A loop tyrosine stands out at this site on a heparinase II/III domain-containing protein from Rhizobiaceae. It sits beside a set of β-strands, and both ends of a 79-residue minibinder gather around it.

Target sequence: GGLESVTASHDGYLSAFGLVHERGIGVLNGGRMIRGRDRLSRTDGSDPEAGDTGVAVARFHIHPAVAIRQNSAREIFLTAPDGEIWLFACQDGELAVEEDIFFADPSGIRASQQLTVTFAIAQQPEIQWTFSRAN

Starting binder: GPFEEYYRNMEYLRRVVERKADEVKNITDEEEKKRVARESRRELLRLFRKYGVTVEFNVDDPDIMFFLLLMALGSIVIL

In silico complex, binder last:
């Protein structure tokens, strides 16, 4: 078929912050583009209070075998070991590449990297991002 | 703290999704693969709700379904 998508919501922040996290993800262009959206909202669906000083970080954990090069403030290239190149782009918040630890290997812990998008909750309660095939 | 439990739960859910994906990947008969994938989907959605995660799908392909579930279990950290 056509557009494949998922929407997931999570209530892990309700008791501490009064917020629900919703993530929507769509697969487009025959699998050559992944579009995502992360939104924090109150339980009635409204935006967080204007005076909220909270900061959120969306974390995208990247496999150790994937090479990462930040191309600009808004663009990060990912090179898979098979030579596929993907572009991560986000116009919202602050984008960075940070150190990470990969736990999924049963033989031990490996050093890895993560992409982060940092955003001020009251000013920007929703971010949108993409992974797209560059080659 | 309370966010350690959240991260443990998300990691657990991701591992369960990965295990189900591996089981389905190893099925060569296409009708059997689709049937097992549907069963896995129902089990995963029940488990997710137990952990406070509500999921809605628009996807038919089992491999894309598992990929989207893993992507959807990604996290936002509030500082």
């Amino acid at each position: 078929g056509g557009l494949e998508s998922v929407t997931a919501s999570h209530d892990g922040y309700l008791s501490a912050f009064g917020l629900v996290h919703e993530r929507g993800i769509g697969v487009l262009n025959g699998g050559r583009m992944i579009r995502g959206r992360d939104r924090l909202s109150r339980t009635d669906g409204s935006d967080p209070e204007a005076g909220d000083t909270g900061v959120a970080v969306a974390r995208f954990h990247i496999h150790p075998a994937v090479a990462i090069r930040q191309n600009s403030a808004r663009e990060i290239f990912l090179t898979a070991p098979d030579g596929e190149i993907w572009l991560f782009a986000c116009q919202d918040g602050e984008l960075a590449v940070e150190e990470d630890i990969f736990f999924a290997d049963p033989s031990g812990i490996r050093a890895s990297q993560q992409l982060t998008v940092t955003f001020a909750i009251a000013q920007q309660p929703e971010i949108q991002w993409t992974f797209s095939r560059a080659n | 703290g309370p966010f350690e439990e959240y991260y443990r739960n998300m990691e657990y859910l991701r591992r369960v999704v990965e295990r189900k994906a591996d089981e389905v990947k190893n099925i060569t008969d296409e009708e059997e693969k689709k049937r097992v994938a549907r069963e896995s989907r129902r089990e995963l959605l029940r488990l997710f709700r137990k952990y406070g995660v509500t999921v809605e799908f628009n996807v038919d392909d089992p491999d894309i379904m598992f990929f989207l579930l893993l992507m959807a279990l990604g996290s936002i950290v509030i500082l």

The binder's first strand pairs with target Ser5, Thr7 and Ser9, while its tail, including the second strand, pairs with target Val55, Val57 and Arg59. Its third helix lies against target Val6, Ile25, Val27 and Ile34. All structures and binding outcomes here are computer predictions, not measurements. Each mutant is made from the template, the best binder so far, and compared with it.

## Mutant 1: N58P

Our model suggests that N58P greatly hinders recognition of the target. Binder Asn58, in the first strand, hydrogen-bonds to the backbones of target Leu3 and Ser5, whereas proline only grazes Ser5. Proline has no amide hydrogen to donate, so it probably disrupts the strand pairing.

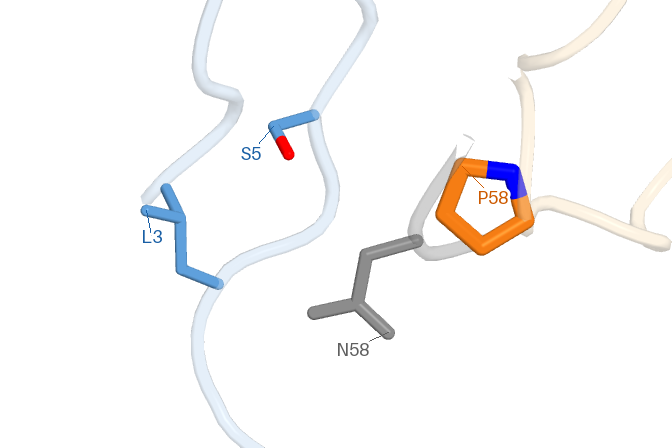
N58P beside target Leu3 and Ser5, with the old side chain gray, the new one orange and target residues blue. Throughout, dashed lines are the polar contacts of just the one model drawn; the description keeps to bonds found in a majority of the models.

## Mutant 2: L68H

The predicted outcome of L68H is a large loss of binding. Binder Leu68 reaches from the third helix to target Glu4, Ser5, Val6, Ile25 and Val27. With histidine, the binder cannot be placed reliably. A polar ring probably suits this largely greasy patch poorly.

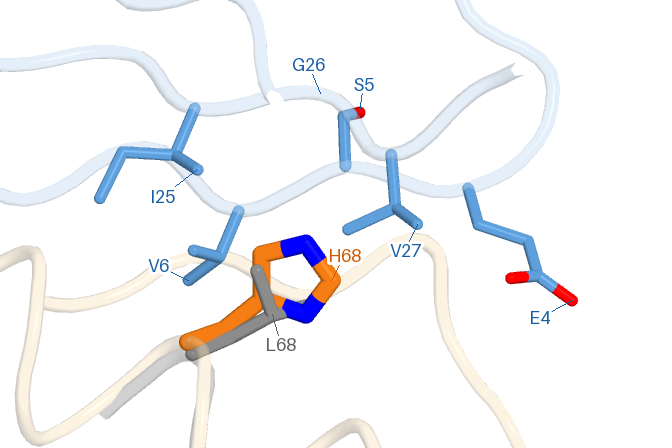
L68H with target Glu4, Ser5, Val6, Ile25, Gly26 and Val27.

## Mutant 3: A72L

The A72L mutant, set against the template, is predicted to be a weaker binder. In the third helix, leucine rests against target Val6, Ala8, Arg23 and Ile25, which alanine hardly reaches. However, binder Gly52 loses its hydrogen bond to target Asp11, binder Val53 leaves target His10, and binder Met71 trades target Ile25 for Phe131. The added bulk may push neighbors out of place.

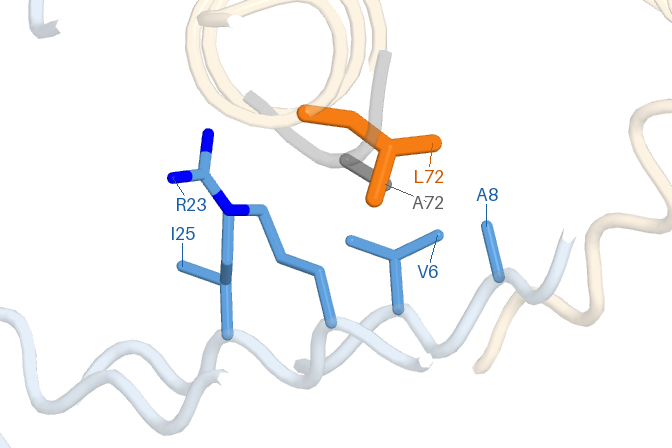
A72L with target Val6, Ala8, Arg23 and Ile25.

## Mutant 4: I64V

Carrying I64V, the modelled complex appears about as stable as before, and the template stays. The shorter side chain in the third helix nearly lets go of target Glu4, while binder Met71 picks up target Phe131. Isoleucine's extra carbon seems to matter little.

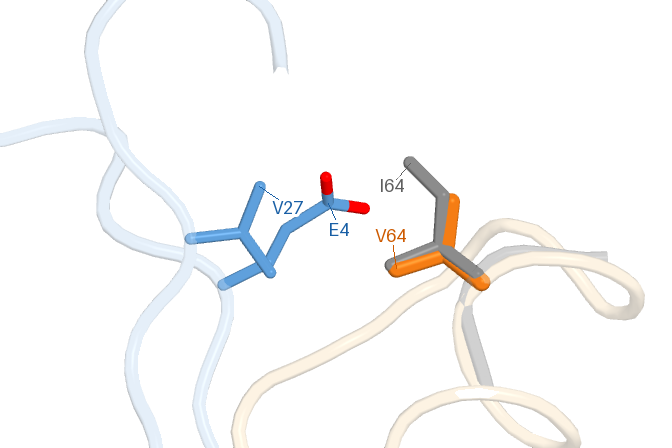
I64V with target Glu4 and Val27.

## Mutant 5: I76V

If I76V is made, the binder is expected to bind far better, and this mutant becomes the template. In the second strand, valine keeps the backbone hydrogen bond to target Tyr13 and the contacts with target His21, Asp38 and Ala58, but gives up Phe119. Binder Met71 gains target Ile34 and Phe131, while binder Val53 loosens from target His10. A smaller side chain that still favors a strand may let the binder seat more comfortably.

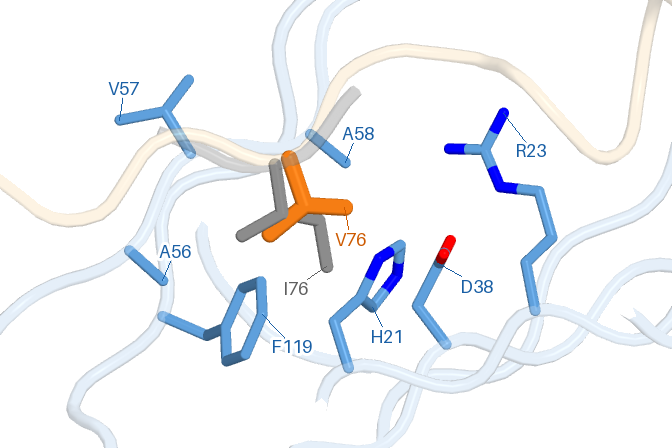
I76V among target His21, Asp38, Ala58, Phe119 and their neighbors.

## Mutant 6: L69K

As a result of L69K, predicted affinity falls sharply. Binder Leu69, in the third helix, only brushes target Val6, yet lysine leaves the complex without a dependable arrangement. The leucine may support the binder's own fold, where burying a charge would be costly.

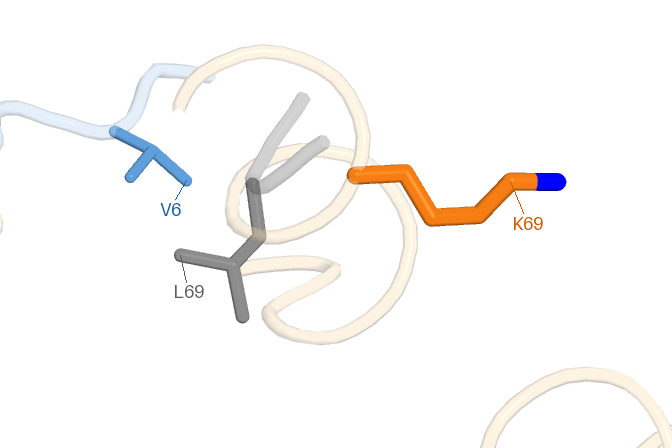
L69K overlaid on the template's pose, near target Val6.

## Mutant 7: T54I

Our model suggests that T54I strongly impairs recognition. This first-strand position keeps its backbone hydrogen bond with target Ser9, and binder Leu68 loses touch with target Glu4. So small a change in contacts does not explain so large a drop.

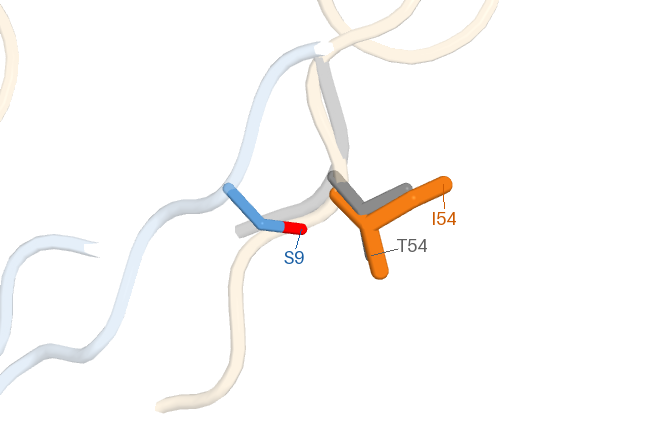
T54I beside target Ser9.

## Mutant 8: Y7G

The computed outcome of Y7G is a loss of binding. Binder Tyr7, in the first helix, lightly touches target Tyr13. Glycine makes no lasting target contact, although binder Val53 regains target His10. Glycine's flexibility may also weaken the helix.

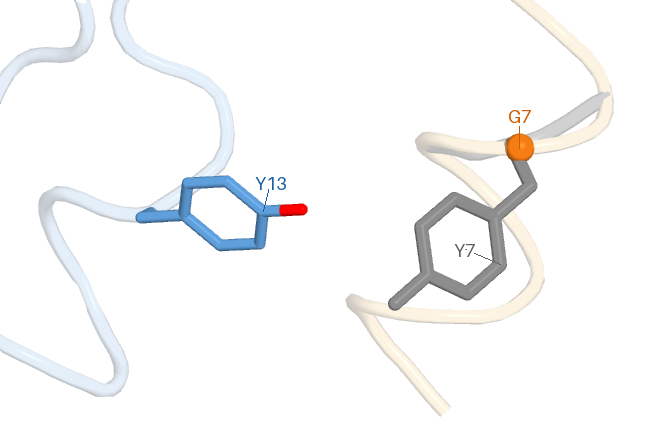
Y7G beside target Tyr13.

## Mutant 9: V53A

Set against the template, V53A is predicted to be a much weaker binder. Valine and alanine both just skim target Ser9 and His10, so the contacts offer no explanation. Valine's preference for β-structure may help hold the first strand in shape.

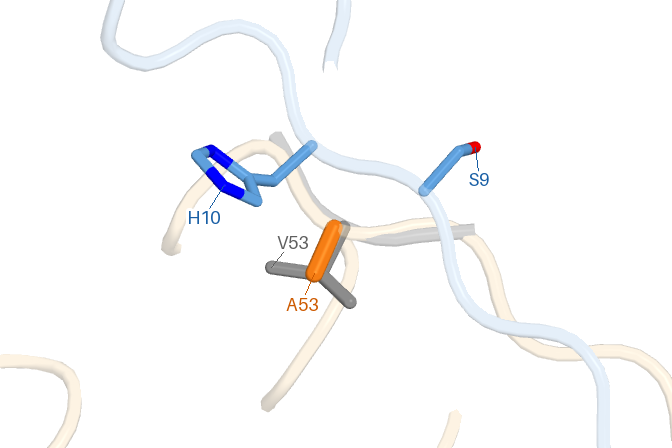
V53A with target Ser9 and His10.

## Mutant 10: L69W

Carrying L69W, the modelled complex appears far less stable. Leucine's light touch on target Val6 gives way to an uncertain placement of the whole binder. Since both lysine and bulky tryptophan fare badly, this position probably needs leucine's size as well as its hydrophobicity.

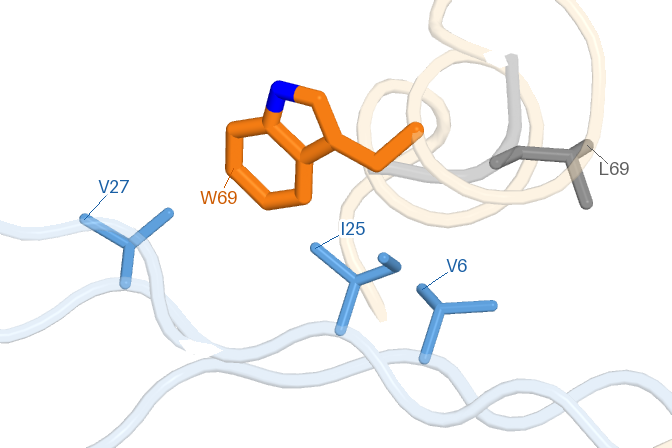
L69W overlaid on the template's pose, with target Val6, Ile25 and Val27.

## Mutant 11: V53H

With V53H, the binder is expected to bind far worse. Histidine makes fuller contact with target His10 than valine does, so added contact alone is not enough. Like alanine, it lacks the β-branching that may steady this strand.

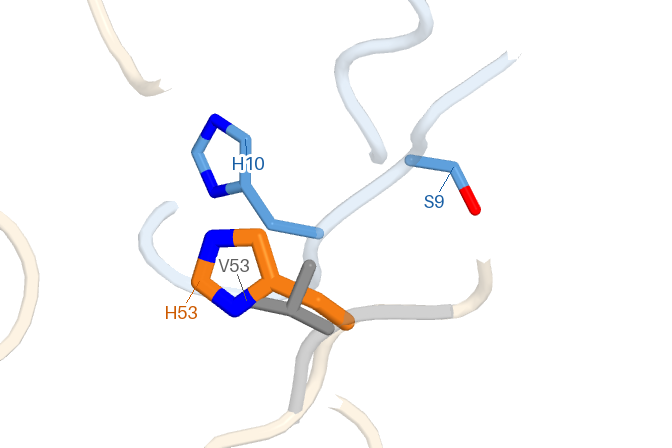
V53H with target Ser9 and His10.

## Mutant 12: F67M

As a result of F67M, predicted affinity decreases. Both side chains lean from the third helix onto target Ile34, so the contacts leave the loss unexplained.

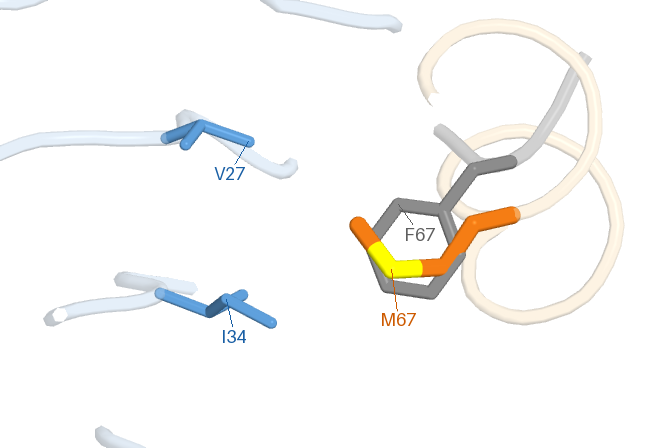
F67M with target Val27 and Ile34.

## Mutant 13: E56Y

Our model suggests that E56Y hinders recognition. The first strand's backbone bond to target Thr7 survives, but other contacts shift. Target His10 gains binder Val53 and Ala72 as partners while losing its packing with binder Tyr6. Binder Ala72 also meets target Val6, and binder Met71 leaves target Ile34. This mixed exchange points to no single cause.

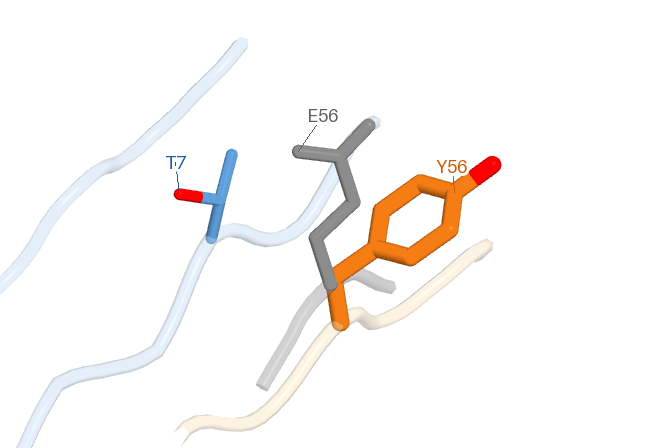
E56Y beside target Thr7.

## Mutant 14: N58K

The predicted outcome of N58K is a loss of binding. Lysine preserves the backbone bond with target Ser5, though binder Met71 loses target Ile34. Because the mutant suffers even with pairing intact, asparagine's short, neutral side chain probably matters too.

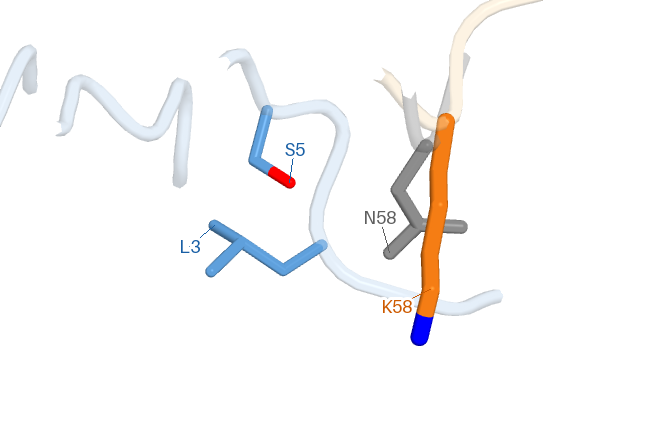
N58K with target Leu3 and Ser5.

## Mutant 15: S75G

The S75G mutant is predicted to be a stronger binder and becomes the template, retaining I76V. This loop position, just before the second strand, keeps its backbone bond with target Arg59. Binder Phe67 gains target Val27, while binder Met71 releases target Phe131. Glycine allows backbone angles that serine resists, which may ease the turn into the strand.

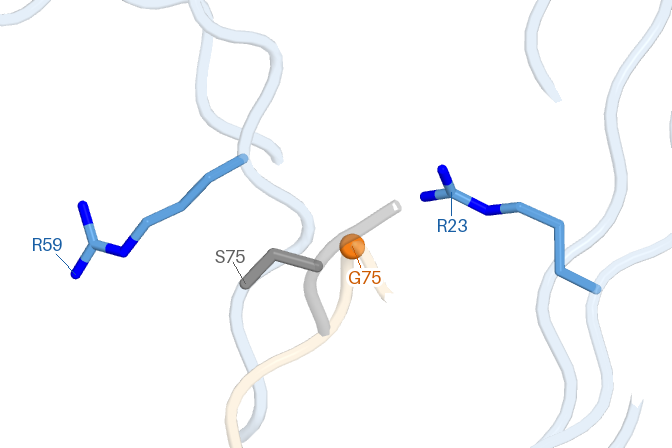
S75G with target Arg23 and Arg59.

## Mutant 16: V77Y

Carrying V77Y, the modelled complex appears more stable, and the mutation joins the template. Tyrosine keeps the second strand's backbone bond with target Val57 and adds contact with target Arg59. Aromatic rings pair well with arginine's flat, charged group, a plausible source of the gain. Elsewhere, binder Tyr6 loses a hydrogen bond to target His10 and settles against target Tyr13, while binder Val53 and the backbone of Ala72 engage that histidine.

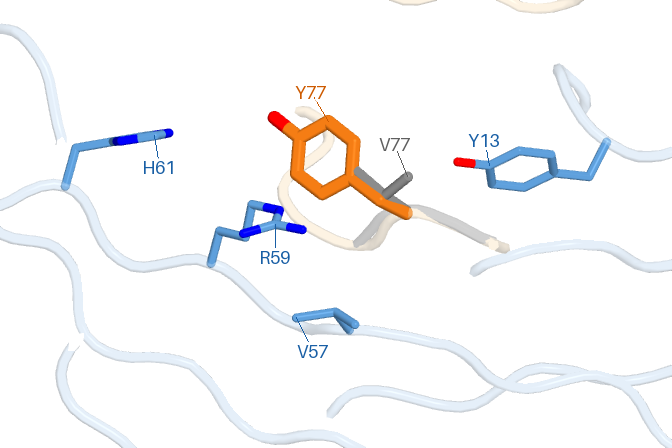
V77Y with target Tyr13, Val57, Arg59 and His61.

## Mutant 17: F67M

If F67M is made in this newer template, the binder is expected to bind about equally well, and phenylalanine stays. The ring contacts target Val27 and Ile34, whereas methionine only grazes Val27. Binder Leu68 also loses target Gly26, and binder Met71 loses target Trp129. The contacts do not explain why a previously costly mutation is now tolerated, but its effect seems to depend on the surrounding sequence.

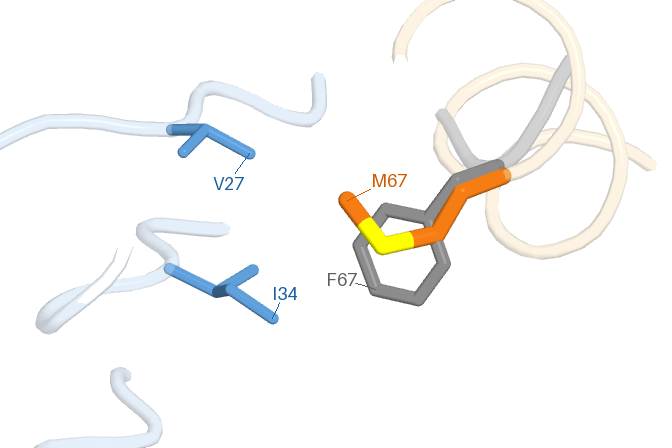
F67M beside target Val27 and Ile34.

## Mutant 18: L79Y

As a result of L79Y, predicted affinity decreases. At the binder's C-terminus, tyrosine keeps the backbone bond with target Val55 and the contact with Val57, and adds a hydrogen bond to target Arg59. However, it no longer nestles against Val55, and binder Val53, Ala72 and Gly74 lose their links to target His10. The new polar bond apparently cannot repay these losses.

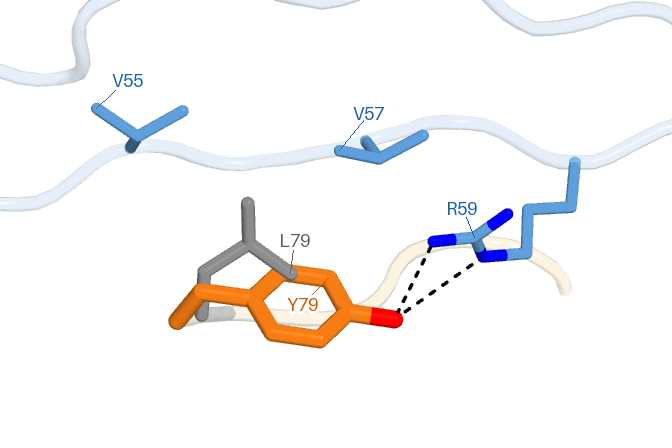
L79Y with target Val55, Val57 and Arg59.

## What this target wants

The best design carries I76V, S75G and V77Y. It is predicted to bind far better than the starting binder, with a confidently modelled interface.

Final binder: GPFEEYYRNMEYLRRVVERKADEVKNITDEEEKKRVARESRRELLRLFRKYGVTVEFNVDDPDIMFFLLLMALGGVYIL

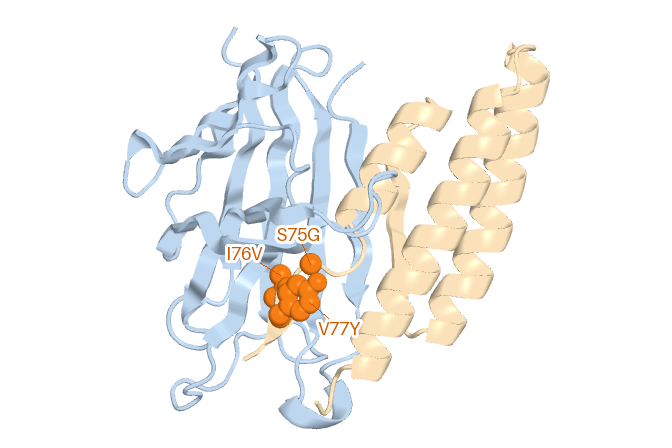
The whole final complex, with the target pale blue, the binder pale orange and side chains that differ from the start as orange spheres.

The predictions favor a binder that pairs its backbone with the target along positions 52–58 and 75–79. Between these stretches, binder Phe67, Leu68 and Met71 cover the hydrophobic surface around target Ile25, Val27 and Ile34. Binder Phe3, Tyr6, Tyr7 and Ile78 surround target Tyr13, though only Tyr7 among them is tested.

In the binder's tail, the predictions favor glycine at 75, compact valine at 76, tyrosine at 77 against target Arg59, and leucine over tyrosine at 79. In its first strand they favor keeping Val53, Thr54, Glu56 and Asn58, and in its third helix, leucines at 68 and 69 and a small residue at 72. Position 64 tolerates valine, while methionine at 67 depends on context. They argue against proline in the first strand, glycine at 7, histidine at 68, charge or bulk at 69, and larger side chains that win a local contact at their neighbors' expense.